Engineer: The target is the archaeal hydrogenase maturation peptidase HycI: MCDQPSPIHVFLKGRVKRIGTDIESALKAWLSGVERVVIVGVGNPLRMDDHAGVEVVKALKKKLKNSRVRLFECESVPEDFIEPITDFKPTHILLVDAALLGEKPGFLKLMNPKEIEMIPISTHTLPLSILSEYLVEETGAKVALLAIQPKETGFGEGLTEELSEAVERTASMLAGVLENLLTELKRTARG

The starting binder is: MLFDFLFRFIERLKPTTPRARRSLRRLRRFFRILERSPVPFSPEEYEAILNFFEALFRKYRRDQ

Predicted complex (target, then binder):
Amino acid sequence: MCDQPSPIHVFLKGRVKRIGTDIESALKAWLSGVERVVIVGVGNPLRMDDHAGVEVVKALKKKLKNSRVRLFECESVPEDFIEPITDFKPTHILLVDAALLGEKPGFLKLMNPKEIEMIPISTHTLPLSILSEYLVEETGAKVALLAIQPKETGFGEGLTEELSEAVERTASMLAGVLENLLTELKRTARG
Amino acid sequence: MLFDFLFRFIERLKPTTPRARRSLRRLRRFFRILERSPVPFSPEEYEAILNFFEALFRKYRRDQ
Repeated sequence: MCDQPSPIHVFLKGRVKRIGTDIESALKAWLSGVERVVIVGVGNPLRMDDHAGVEVVKALKKKLKNSRVRLFECESVPEDFIEPITDFKPTHILLVDAALLGEKPGFLKLMNPKEIEMIPISTHTLPLSILSEYLVEETGAKVALLAIQPKETGFGEGLTEELSEAVERTASMLAGVLENLLTELKRTARG
Repeated sequence: MLFDFLFRFIERLKPTTPRARRSLRRLRRFFRILERSPVPFSPEEYEAILNFFEALFRKYRRDQ
């Protein structure tokens, strides 16, 4: 009954370039074995769309309340978050940040730590490859980056219209995926 | 070079509490990752790295 190939594996092959469909399946696959999730939004509030990761987490906080999920807004060095993150004992840590992907504004890509090393990062925070490796070694969790293609990252406050819309859609997608998976976990764990 | 000096400085620290020992271990882990990282970093990356190091060191000092 459960020997069919994962729909995610089938779905990932021959991908069309539509936001949401590809990324939702990738997130579900990456979240295999999920028990506790940390999501860290990274960004600089003075660099327009560079703040998108933090804005996703802010929006997600309004959409999702779950004891298996912990959400952090990281605009500076995350000293205050290291201990709460490790004490939570996450199985998965998702970093959310703007990254230059060579795609249209708002495009989403889920990247593992090895792929993070290969992107040209223009953020003004700790290099994500260093932060990612640190978190893996500290927690043993699976770490990934949900990268969002920015439109503008010059000096200034506020997201572009395109990124404001992308942030809202991203937060809604994350809330839906996580709520679905974590509800299923509660039912199977009761057995 | 800069990281070499800081590494030797960190190696000599003597934690006096279990919390300080944990904080120091985290600080040393961060520094070992930095040693494996390609150098140089951009000026902005250097600033962020030093800020994170300082935050971890401040945590160690509080736990001492």

Analyst: Every structure and every effect on binding here is computed, not measured.

Engineer: Imagine the binder with only V39R changed. How does its affinity compare?

Analyst: It is predicted to be higher, so this becomes the current lead. Val39, in a binder loop, has no steady contact, while the longer arginine just reaches target Pro127 and Ser129. That reach may help, though the contact is faint.

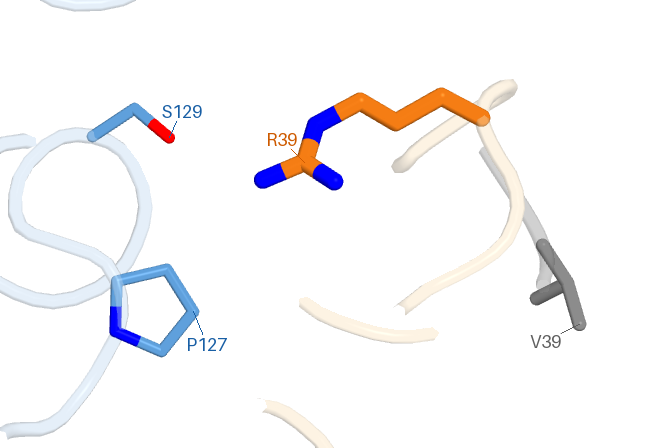
V39R near target Pro127 and Ser129, with the old binder laid onto the new pose, the old side chain gray, the new one orange and the target blue. Throughout, dashed lines are the polar contacts of just the one model drawn; a bond that most other predictions lack is treated as absent in the text.

Engineer: Which way does L27M push binding?

Analyst: Predicted binding stays put, and the current lead stands. Neither leucine nor methionine at this helix 2 position steadily touches the target.

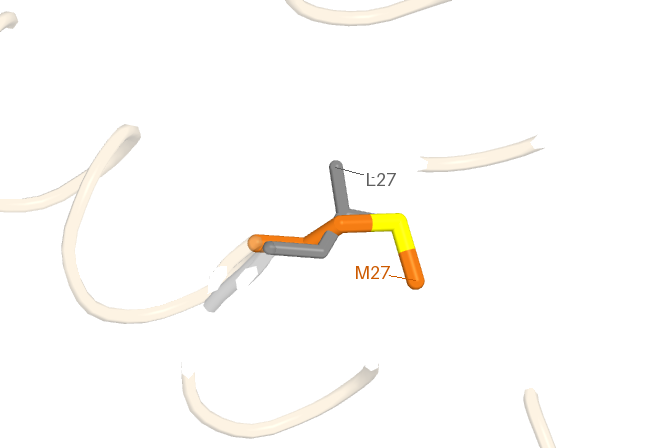
L27M, with no target residue close enough to draw.

Engineer: Is E44R with E45L and A55G an improvement or a regression?

Analyst: A large predicted regression, so we drop it. In helix 3, Glu44 has no steady contact, Glu45 rests on target Pro127, and Ala55 on target Glu79. The variant cannot be placed reliably, and no single mutation can be blamed.

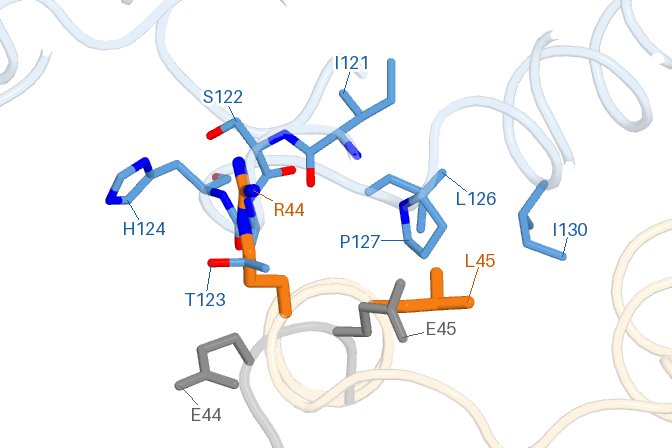
E45L and E44R, laid onto the earlier pose near target Ile121, Pro127 and Ile130.

Engineer: What's your verdict on E45N with A48E?

Analyst: A predicted hindrance, and neither is kept. Asn45 still meets target Pro127, and Glu48 extends alanine's contact with target Thr125 to His124 and Leu126. But binder Phe41 loses Pro127. Perhaps a bulkier, charged side chain fits poorly against this largely nonpolar loop.

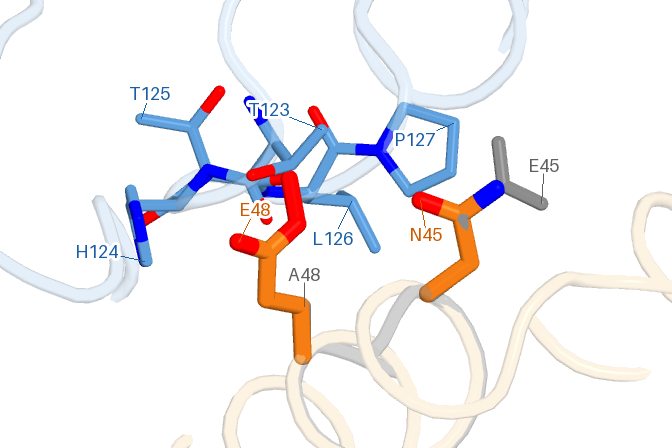
A48E and E45N beside the target stretch from Thr123 to Pro127.

Engineer: Is the binder improved by R26N with R39K?

Analyst: No, predicted binding is far worse, with no dependable pose, so both go. Arg26 in helix 2 lies against target Ile82, hydrogen-bonds to Thr86, makes a backbone hydrogen bond with Tyr134 and forms a salt bridge with Glu138. Short, neutral asparagine could hardly do all that. I suspect it more than the lightly engaged position 39, though neither is isolated.

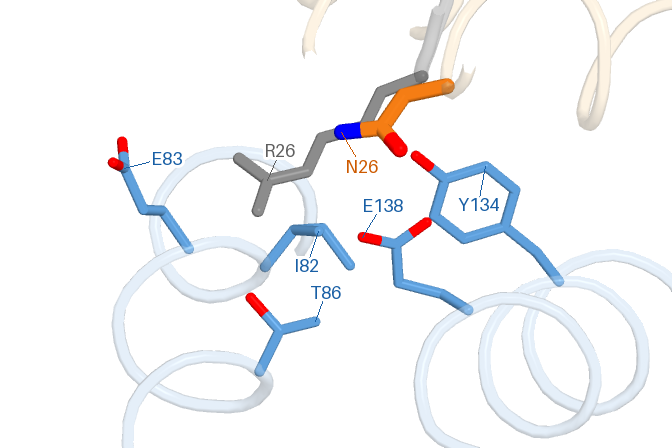
R26N among target Ile82, Thr86, Tyr134 and Glu138.

Engineer: How would affinity compare with R19Q, E44A and F52D?

Analyst: It is expected to be far lower, with no trustworthy placement, so the current lead stays. Binder Glu44 has no steady contact, but Arg19 pairs with target Glu83, and Phe52 in helix 3 nestles against target Pro78, Glu79, Leu126 and Tyr134. Aspartate would put a negative charge in a greasy patch beside a glutamate, a plausible cause.

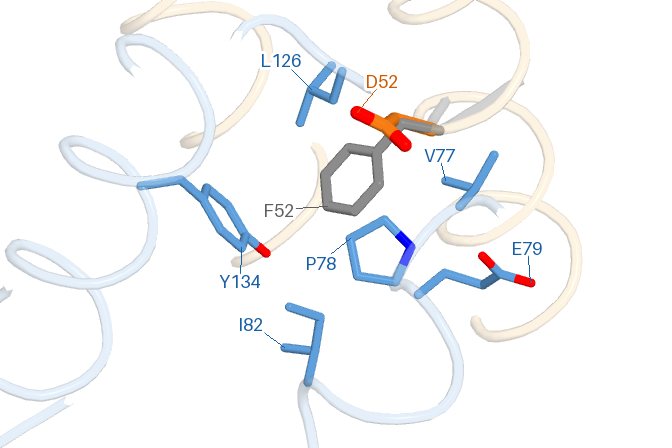
F52D, laid onto the earlier pose among target Pro78, Glu79, Leu126 and Tyr134.

Engineer: In which direction do I33F and E45Q move binding?

Analyst: Sharply downward in the prediction, leaving the pose uncertain, and we discard them. Ile33 in helix 2 fits against target Ile130, Glu133, Tyr134 and Glu137, where a phenyl ring may be too bulky. Changing binder Glu45, next to target Pro127, could also contribute.

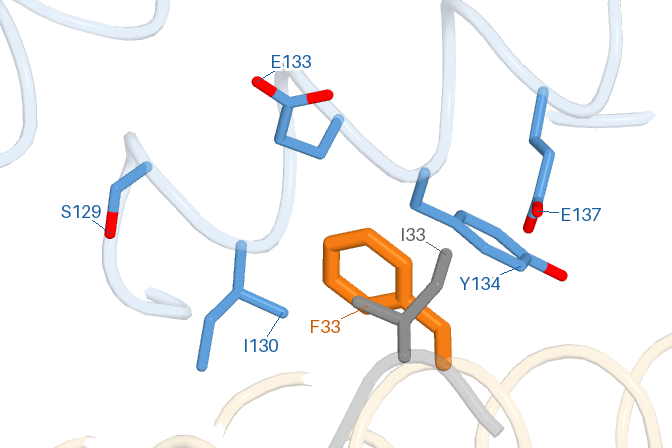
I33F beside target Ile130, Glu133, Tyr134 and Glu137.

Engineer: Do F9I, R22K and I33V make an improvement or a regression?

Analyst: A predicted improvement, and all enter the current lead. Position 9 in helix 1 stays out of contact. Lys22 in helix 2 pairs with target Glu83, whereas Arg22 has no steady partner in the preceding lead. Val33 keeps target Ile130, Glu133 and Tyr134 but releases Glu137. Binder Arg29 loses its Glu137 salt bridge, and Phe41 and Ala48 lose target Pro127 and Thr125. The new charge pair may help, but credit is unresolved.

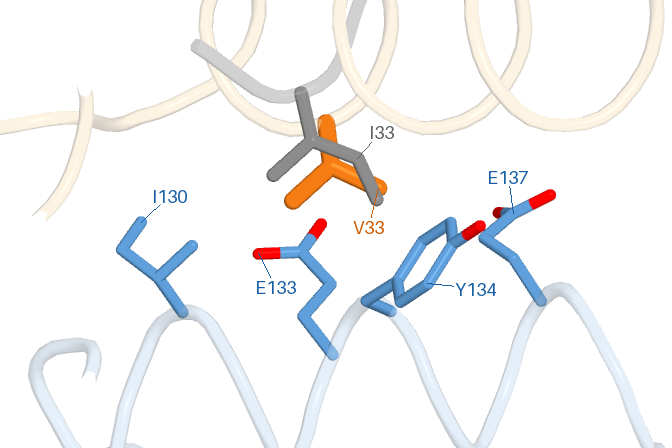
I33V beside target Ile130, Glu133, Tyr134 and Glu137.

Engineer: Are R29G and F30Y a help or a hindrance?

Analyst: A severe predicted hindrance, with no reliable docking, so neither stays. In helix 2, Arg29 lies along target Tyr134 and Glu137 and pairs with Glu138. Glycine removes that side chain and may loosen the helix. Binder Phe30 sits against target Leu126, Ile130 and Tyr134, where an added hydroxyl may lack a partner.

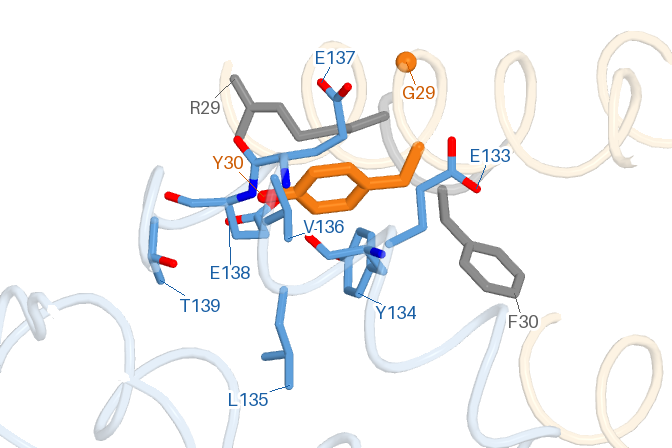
F30Y and R29G, laid onto the earlier pose near target Tyr134, Glu137 and Glu138.

Engineer: Do R29L, I49Q and F52Q improve the binder?

Analyst: No, modelled binding falls steeply and the pose is uncertain, so we keep the current lead. Leucine cannot form Arg29's salt bridge with target Glu138. The glutamines put polar groups where binder Ile49 covers target Pro127 and Phe52 covers Pro78, Ile82, Leu126 and Tyr134. Any of these could hurt.

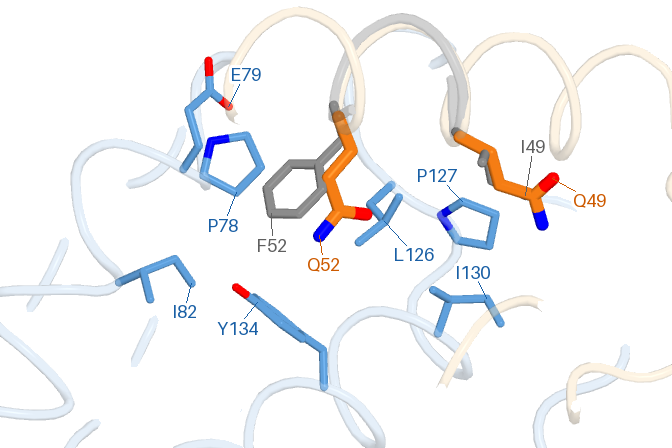
F52Q and I49Q, laid onto the earlier pose near target Ile82, Leu126, Pro127 and Tyr134.

Engineer: Imagine I49D with F52Y. How does affinity compare?

Analyst: It is predicted to be much lower, without a credible pose, and both are dropped. Aspartate puts a charge where binder Ile49 meets target Pro127. Tyrosine keeps Phe52's ring but brings a hydroxyl into mostly nonpolar surroundings. This pair cannot tell us which matters more.

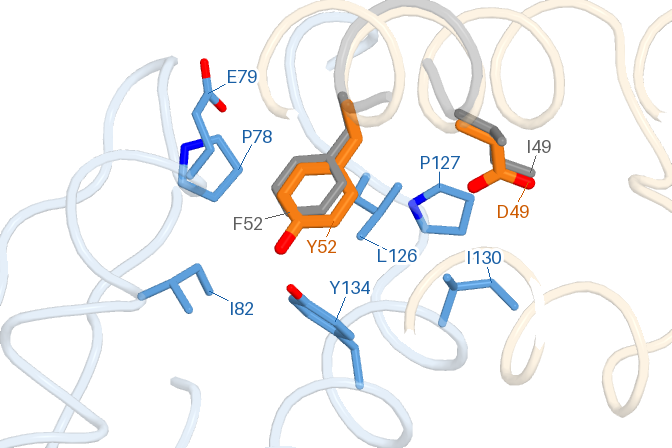
F52Y and I49D, laid onto the earlier pose near target Pro78, Leu126, Pro127 and Tyr134.

Engineer: Which way do L2E and A55G push binding?

Analyst: Upward in the prediction, and both join the current lead. Position 2, in the binder's opening loop, has no steady contact either way. Gly55 only grazes target Glu79, which alanine rests against. Binder Arg26 loses a salt bridge with target Glu83, and Ile49 loses Pro127. The contacts don't explain the gain, but A55G can be tolerated, despite the earlier result with E44R and E45L.

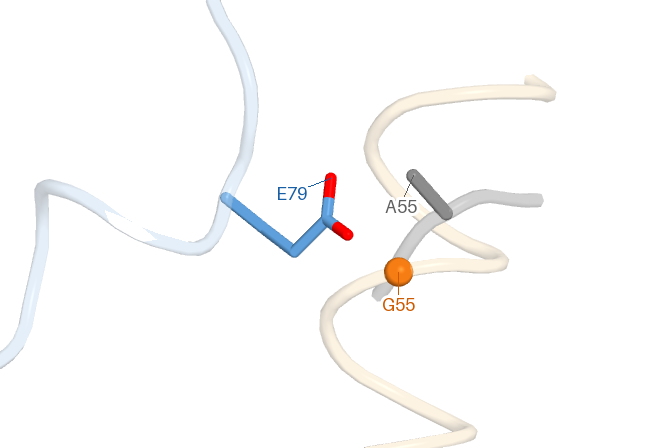
A55G beside target Glu79.

Engineer: Is F30Y with F52Y an improvement or a regression?

Analyst: A major predicted regression, with no dependable placement, so both phenylalanines stay. Each touches target Leu126 and Tyr134, with binder Phe30 also reaching Ile130 and Phe52 reaching Pro78, Glu79 and Ile82. Only hydroxyls are added, suggesting that at least one site lacks room or a hydrogen-bond partner.

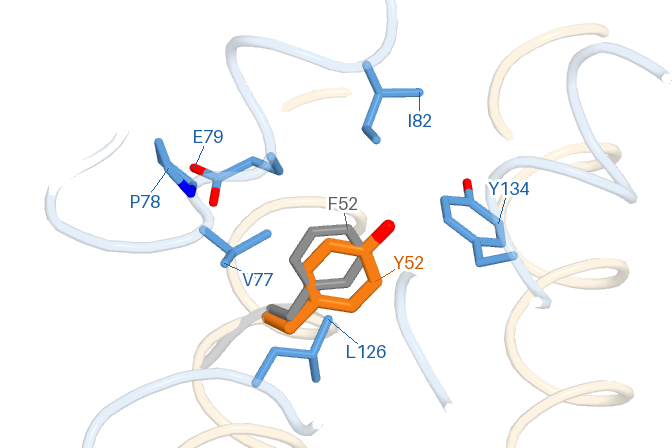
F52Y, laid onto the earlier pose among target Pro78, Ile82, Leu126 and Tyr134.

Engineer: What's your verdict on P38K with P40V?

Analyst: A predicted help, giving a new current lead. Neither loop position steadily contacts the target, before or after. Elsewhere, binder Ile49 regains target Pro127 and Leu56 meets Tyr134, while Arg36 loses its salt bridge with Glu133. Removing the rigid prolines may let the neighboring helices settle differently.

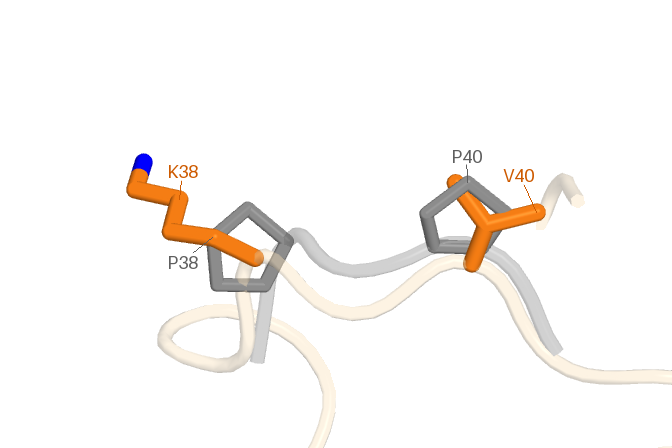
P38K and P40V, with no target residue close enough to draw.

Engineer: Is the binder improved by S23Q with F57L?

Analyst: The prediction says so, and both are carried forward. Gln23 in helix 2 brushes target Glu83, where serine makes no steady contact. Position 57 in helix 3 stays out of contact. Binder Phe30 gains contact with target Leu126, and Lys59 trades its Glu83 salt bridge for one with Asp80 while leaning on Glu79. The benefit may be indirect.

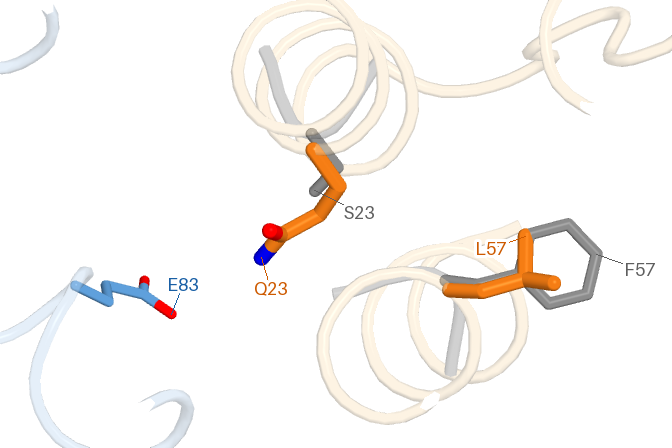
S23Q and F57L, with target Glu83 drawn.

Engineer: How would affinity compare with R36W, S42A and F52Y?

Analyst: It is expected to be far lower, with an unreliable pose, so none is kept. Tryptophan cannot make binder Arg36's salt bridge with target Glu137, while Ser42, in the binder's loop, only skims target Ile121. Tyr52 again adds a hydroxyl near target Leu126 and Tyr134. Every variant carrying it fares badly, though it never appears alone.

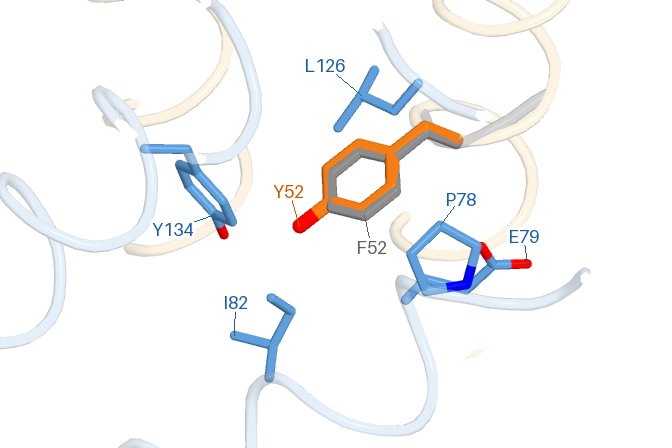
F52Y, laid onto the earlier pose beside target Pro78, Glu79, Ile82, Leu126 and Tyr134.

Engineer: Which design comes out best overall?

Analyst: The one combining L2E, F9I, R22K, S23Q, I33V, P38K, V39R, P40V, A55G and F57L. It is predicted to bind far better than the start, with a confidently modelled interface.

Its sequence is: MEFDFLFRIIERLKPTTPRARKQLRRLRRFFRVLERSKRVFSPEEYEAILNFFEGLLRKYRRDQ

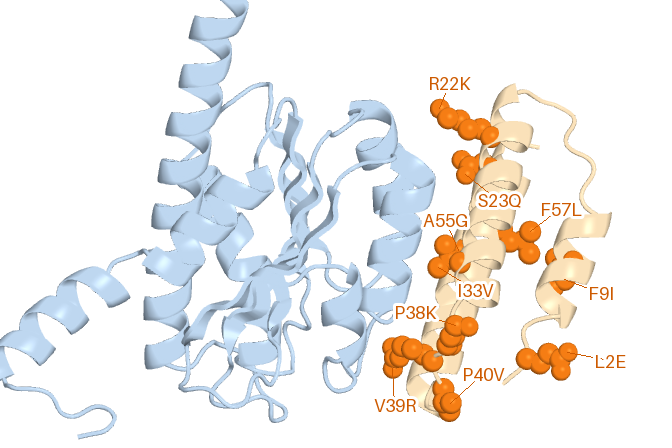
The final complex, with the target pale blue, the binder pale orange and side chains that differ from the start as orange spheres.

Engineer: So what does this target want from a binder?

Analyst: The predictions favor a nonpolar center on helices 2 and 3. Binder Phe30 and Phe52 cover target Leu126 and Tyr134, supported by Val33, Leu34, Phe41, Ile49 and Leu56 across Pro127, Ile130 and Tyr134. Binder Glu45 and the small Ala48 meet the target's loop, and Arg39 hydrogen-bonds to Ser129.

Around that center, they favor long, positive side chains facing the target's acidic residues. Binder Arg26 and Arg29 pair with Glu138, Arg32 and Arg36 with Glu137, Lys22 with Asp87, Arg58 with Glu79, Lys59 with Asp80, and Arg62 with Glu83.

They disfavor polar or charged replacements at binder positions 30, 49 and 52, even tyrosine for phenylalanine, along with extra bulk at 33 or 48 and losing arginine at 26, 29 or 36. Those cautions are inferences, since each comes from mutations made together.